Scientist: The target is a PTS EIIB type-2 domain-containing protein.

Target sequence: MAGEKRILVACGTGVCTSTMAINKLKDALDKRGKLKLVKINQCKIAELASMAGENDLVVATTQVSAKINIPVVLGTAFLTGVGVDQVVEEIIGLLKI

Starting minibinder: SEEEKILRLAKYFDGAIDNLEKETKKFSPEERKEIFTEIADSVADQFTPKGKAKEVSEGYPALRAAAEKGDFEEFKKAMKELLKKVKER

Backbone model:
Amino acid sequence: MAGEKRILVACGTGVCTSTMAINKLKDALDKRGKLKLVKINQCKIAELASMAGENDLVVATTQVSAKINIPVVLGTAFLTGVGVDQVVEEIIGLLKI
Amino acid sequence: SEEEKILRLAKYFDGAIDNLEKETKKFSPEERKEIFTEIADSVADQFTPKGKAKEVSEGYPALRAAAEKGDFEEFKKAMKELLKKVKER
Repeated sequence: MAGEKRILVACGTGVCTSTMAINKLKDALDKRGKLKLVKINQCKIAELASMAGENDLVVATTQVSAKINIPVVLGTAFLTGVGVDQVVEEIIGLLKI
Repeated sequence: SEEEKILRLAKYFDGAIDNLEKETKKFSPEERKEIFTEIADSVADQFTPKGKAKEVSEGYPALRAAAEKGDFEEFKKAMKELLKKVKER
């Protein structure tokens, strides 16, 4: 499908934390009418370097030390609930959607 | 400056910890352990490269232990103590 952007959400080893972050991201994008413009993939931090190349942007819940050729956004707000709007607007801007 | 970035980050986490009980009250104790642990690791990873490795090493054990209990009040207290350390100097 033309123009679909791919977001890779990278969390530690926790299933709950990755699900929580993805659900908050989806909800925030949906409220802005942007959810259908993206595909959201999930990985662990350890898989990030191998999976980043198939994606347009990374959301990581902790600092990423690997060198990644695409934008990386720190998604701490998706766990804390504080600053979600700001992070989502940054993601939208970086993806140009 | 680097000091301004540290203070801004510490202020963010000070506010975020006050909100965390509300954000996590719907989760089970096991789910809260995961969330608190990931936040603790995020705090450690964000402050360590900003020249605060010593402060993190001093405060992280208590923060991680509280996270493993899933106890918000203990986690909040440990976080506030760690944030106090990173703001020093």

Colleague: All structures and binding outcomes here are computer predictions, not measurements.

Scientist: What does D to S at position 45 of the binder do?

Colleague: The modelled interface improves, and this becomes the parent sequence. On helix 2, D45 hydrogen-bonds to target T62, whereas S45 rests against target Q63 and bonds to its backbone. This target loop may prefer a neutral polar neighbour to an acidic one.

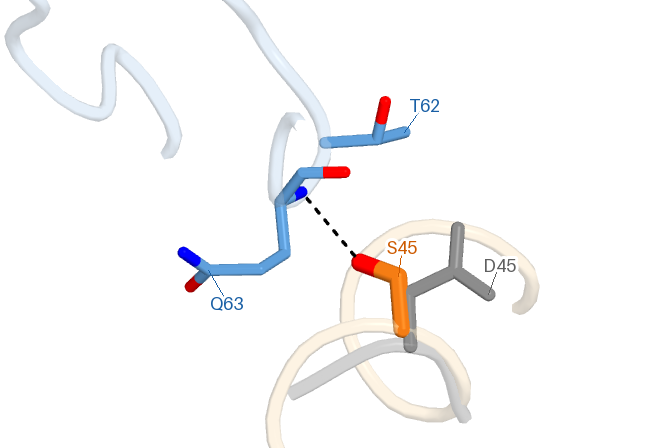
D to S at position 45, with the old side chain gray, the new one orange, and target T62 and Q63 blue. Only one of the repeated predictions is pictured each time, with dashes for its possible hydrogen bonds; the discussion ignores those that don't recur across predictions.

Scientist: And P to A at position 49?

Colleague: It ranks about the same, so the parent stays. Alanine reaches target Q63, where proline has no lasting contact, but binder S42 loses its hydrogen bond to target T76.

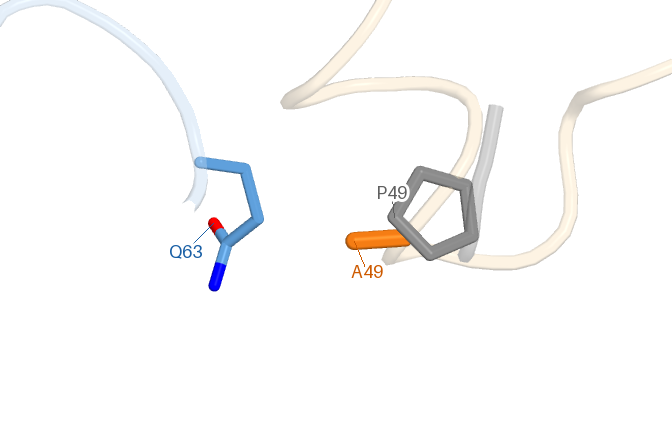
P to A at position 49, with target Q63.

Scientist: What about E to V at position 31 with Q to S at position 46?

Colleague: That candidate ranks worse. Position 31 still touches target C16. Q46 lies against target L74 and hydrogen-bonds to target T76, while the shorter serine only grazes the surface. Lost reach could matter, but the two mutations aren't separated.

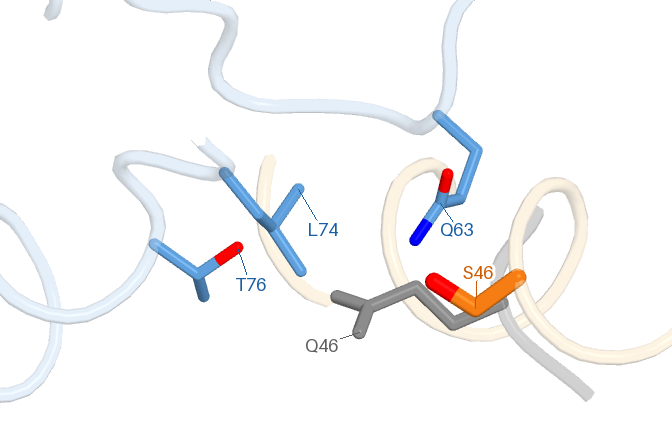
Q to S at position 46, with target Q63, L74 and T76.

Scientist: How does E to Q at position 23 fare?

Colleague: The modelled interface deteriorates. E23, on helix 1, forms a salt bridge with target K24 and touches target G81. Glutamine hardly engages either here, which suggests that a firm polar link to K24 matters.

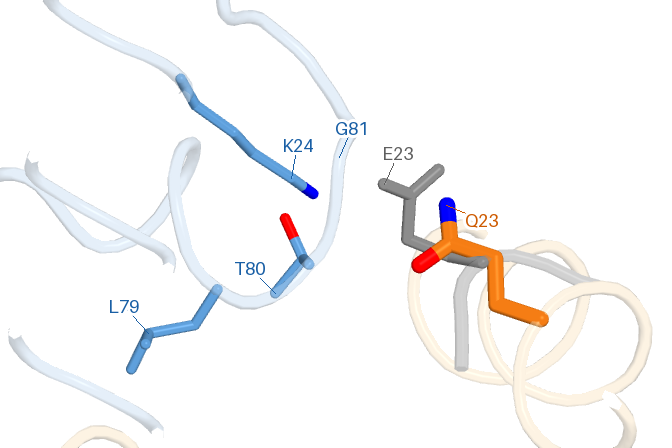
E to Q at position 23, with target K24, T80 and G81.

Scientist: Suppose we combine F to D at position 13 and Q to I at position 46?

Colleague: It ranks far worse. Aspartate gives up the ring's packing against target T76, and isoleucine keeps target L74 but cannot hydrogen-bond to T76. Binder Y12 also loses its hydrogen bonds to target T80 and V82. Either mutation, or both, could be responsible.

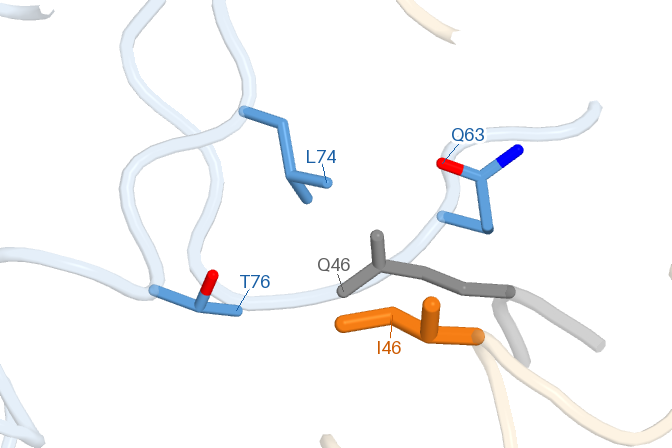
Q to I at position 46, with target Q63, L74 and T76.

Scientist: What happens with E to M at position 74?

Colleague: The ranking barely moves. This position is on helix 4, and neither side chain has a steady contact with the target.

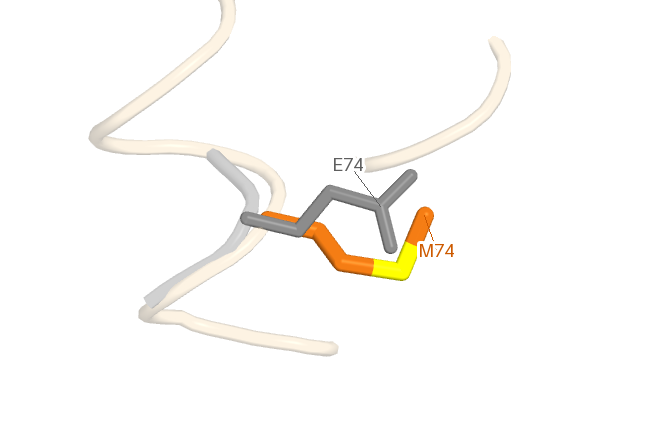
E to M at position 74, with no target residue close enough to draw.

Scientist: And I to Y at position 35, together with P to A at position 49?

Colleague: This candidate ranks better, and both mutations enter the parent sequence. I35, on helix 2, lies against target C16, T17 and M20. Tyrosine keeps the latter two, reaches target L79 and hydrogen-bonds to its backbone. A49 again touches target Q63, but that mutation alone makes little difference, so the gain probably comes from tyrosine offering both a broad ring and a polar tip.

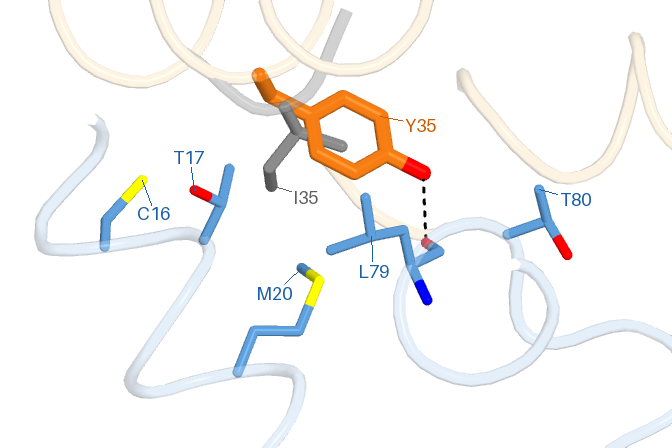
I to Y at position 35, with target C16, T17, M20 and L79.

Scientist: What does T to A at position 37 do?

Colleague: It comes out level, leaving the parent as it is. Although it is on helix 2, position 37 has no regular target partner with either residue.

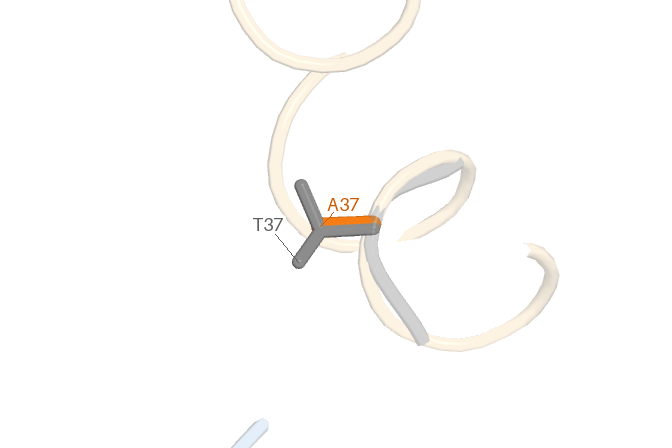
T to A at position 37, with no target residue within drawing range.

Scientist: How about F to P at position 13?

Colleague: The candidate ranks far worse. F13 normally sits against target T76, but this variant has no reliable predicted placement from which to read contacts. Proline lacks the backbone hydrogen that helices use, so it may disrupt helix 1 as well as remove the ring.

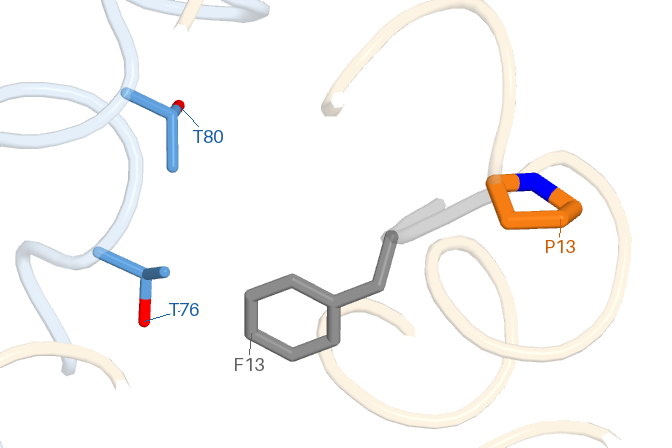
F to P at position 13, overlaid on the parent's pose, with target T76 and T80.

Scientist: What of G to K at position 15 plus F to L at position 75?

Colleague: The modelled interface deteriorates sharply. Lysine adds a contact with target V82, while binder A16 loses that same partner and binder L20 loses target T80. Position 75, on helix 4, has no steady target contact either way. Lysine might shift helix 1, or leucine might loosen the binder's fold; the pair leaves that open.

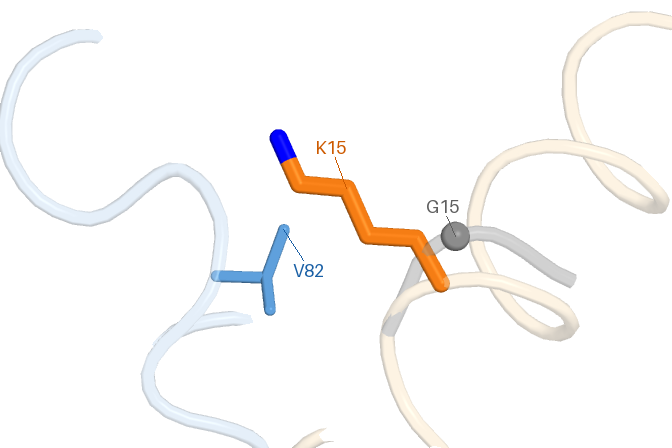
G to K at position 15, with target V82.

Scientist: And D to E at position 41?

Colleague: There is no real change in rank. Both acids merely brush target T62, so the extra length seems to offer little.

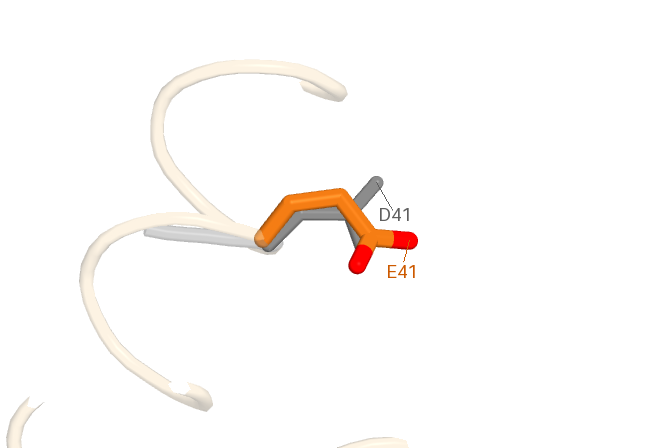
D to E at position 41, with no target residue drawn.

Scientist: What comes of E to I at position 31?

Colleague: It ranks worse. Both residues touch target C16, and the contacts don't explain the drop. Possibly a branched hydrophobic residue suits the start of helix 2 less than glutamate does, which would also fit the earlier candidate with valine there.

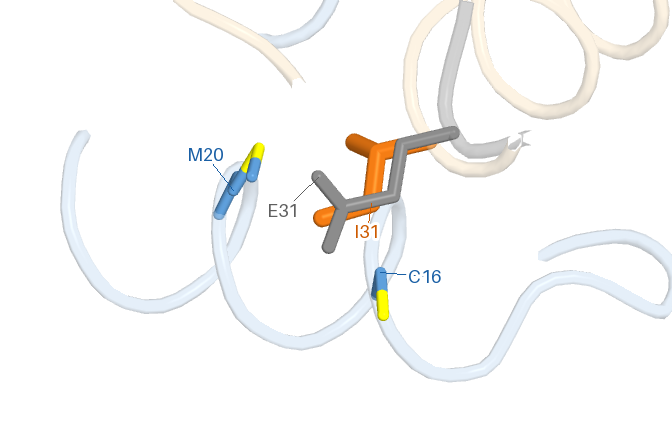
E to I at position 31, with target C16 and M20.

Scientist: How does Y to P at position 35 compare?

Colleague: The modelled interface deteriorates greatly. Proline only skims target T17 and M20, and both the packing and the hydrogen bond with target L79 disappear. It probably distorts helix 2 too.

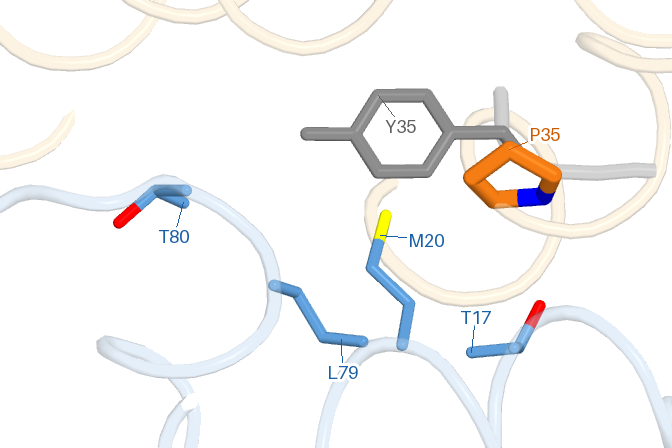
Y to P at position 35, with target T17, M20 and L79.

Scientist: What about A to E at position 65?

Colleague: It ranks alongside the parent. Neither residue engages the target from this site on helix 3.

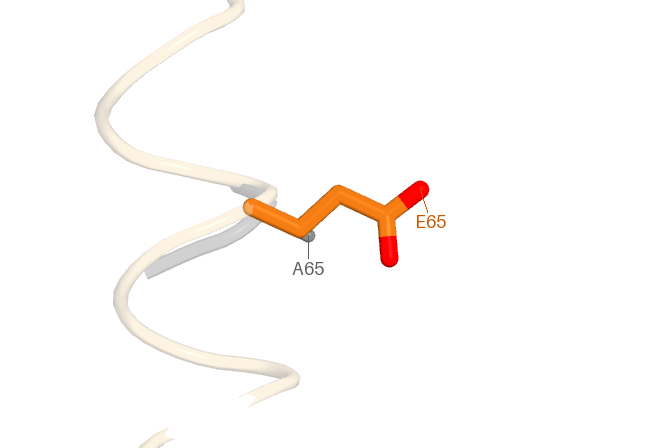
A to E at position 65, with no target residue near enough to show.

Scientist: And E to F at position 34 with Y to T at position 35?

Colleague: That pair ranks worse. E34 hydrogen-bonds to the backbone of target V15, C16 and T17, at the start of a helix, where exposed amide groups generally welcome a carboxylate. Phenylalanine retains only packing against C16. Threonine, much shorter than tyrosine, scarcely reaches target M20 and L79. Both losses plausibly count, in unknown shares.

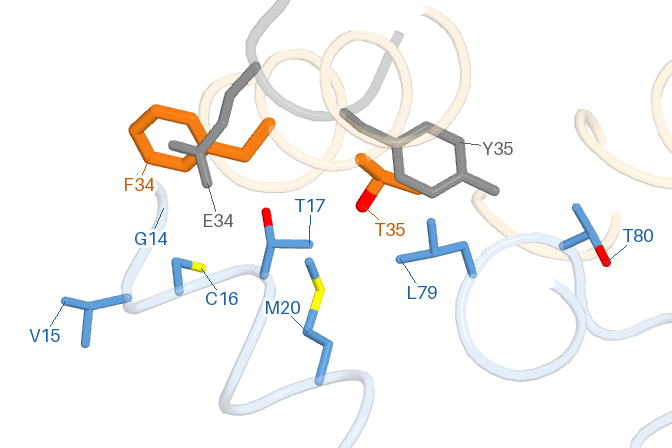
E to F at position 34 and Y to T at position 35, with target V15, C16, T17, M20 and L79.

Scientist: What does E to Q at position 23 do in the current parent?

Colleague: This time the ranking holds steady, and the parent keeps E23. Glutamine replaces the salt bridge with a hydrogen bond to target K24 and also meets target T80. It lacks that bond in the earlier candidate, so the link to K24 may matter more than the charge itself.

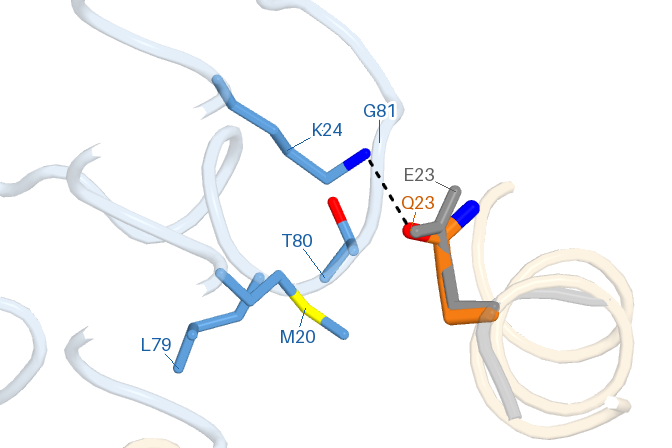
E to Q at position 23, with target M20, K24 and T80.

Scientist: And S to Q at position 45?

Colleague: It ranks much the same, so serine stays. In this parent, S45 hydrogen-bonds to target T62 and the Q63 backbone. Glutamine drops the Q63 bond but both bonds to and leans on T62, consistent with neutral polar residues of different lengths fitting here.

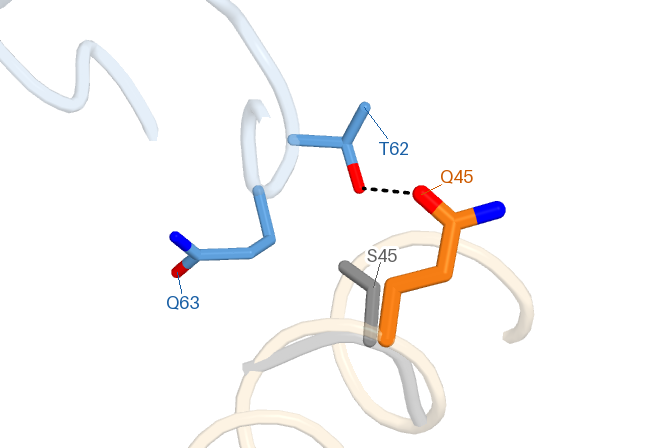
S to Q at position 45, with target T62 and Q63.

Scientist: Which design ranks best overall?

Colleague: The one carrying I to Y at position 35, D to S at position 45 and P to A at position 49. It ranks far better than the start, with a confidently predicted interface.

Final sequence: SEEEKILRLAKYFDGAIDNLEKETKKFSPEERKEYFTEIADSVASQFTAKGKAKEVSEGYPALRAAAEKGDFEEFKKAMKELLKKVKER

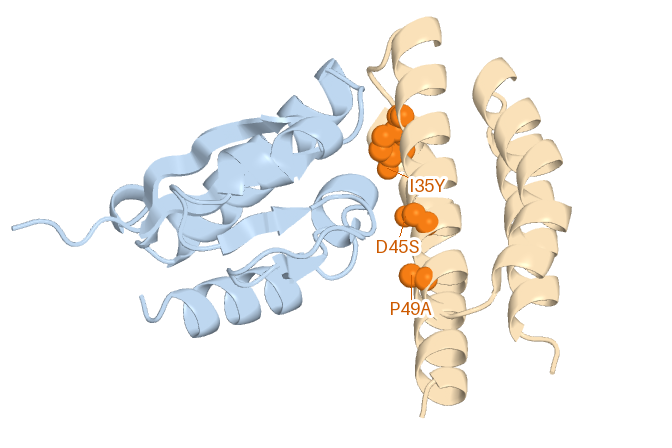
The final complex, with the target pale blue, the binder pale orange and side chains that differ from the start as orange spheres.

Scientist: So what does this target want from a binder?

Colleague: The predictions favor an interface carried by helices 1 and 2. On helix 2, they favor tyrosine at 35, spanning target T17, M20 and L79, and a neutral polar residue at 45 beside target T62 and Q63. Glutamate at 34 for the target backbone and glutamine at 46 for target L74 and T76 also look useful, though that evidence comes from paired mutations.

On helix 1, they favor a polar residue at 23 that reaches target K24, and probably a hydrophobic ring at 13 against target T76. Binder Y12 and N19 hydrogen-bond around target T80, and binder E38 and S42 to target T61, but no candidate varies them.

The predictions argue against proline at 13 or 35, branched hydrophobic residues at 31, and lysine at 15 combined with leucine at 75. The mutations at 37, 41, 65 and 74, with little or no target contact, bring no predicted benefit.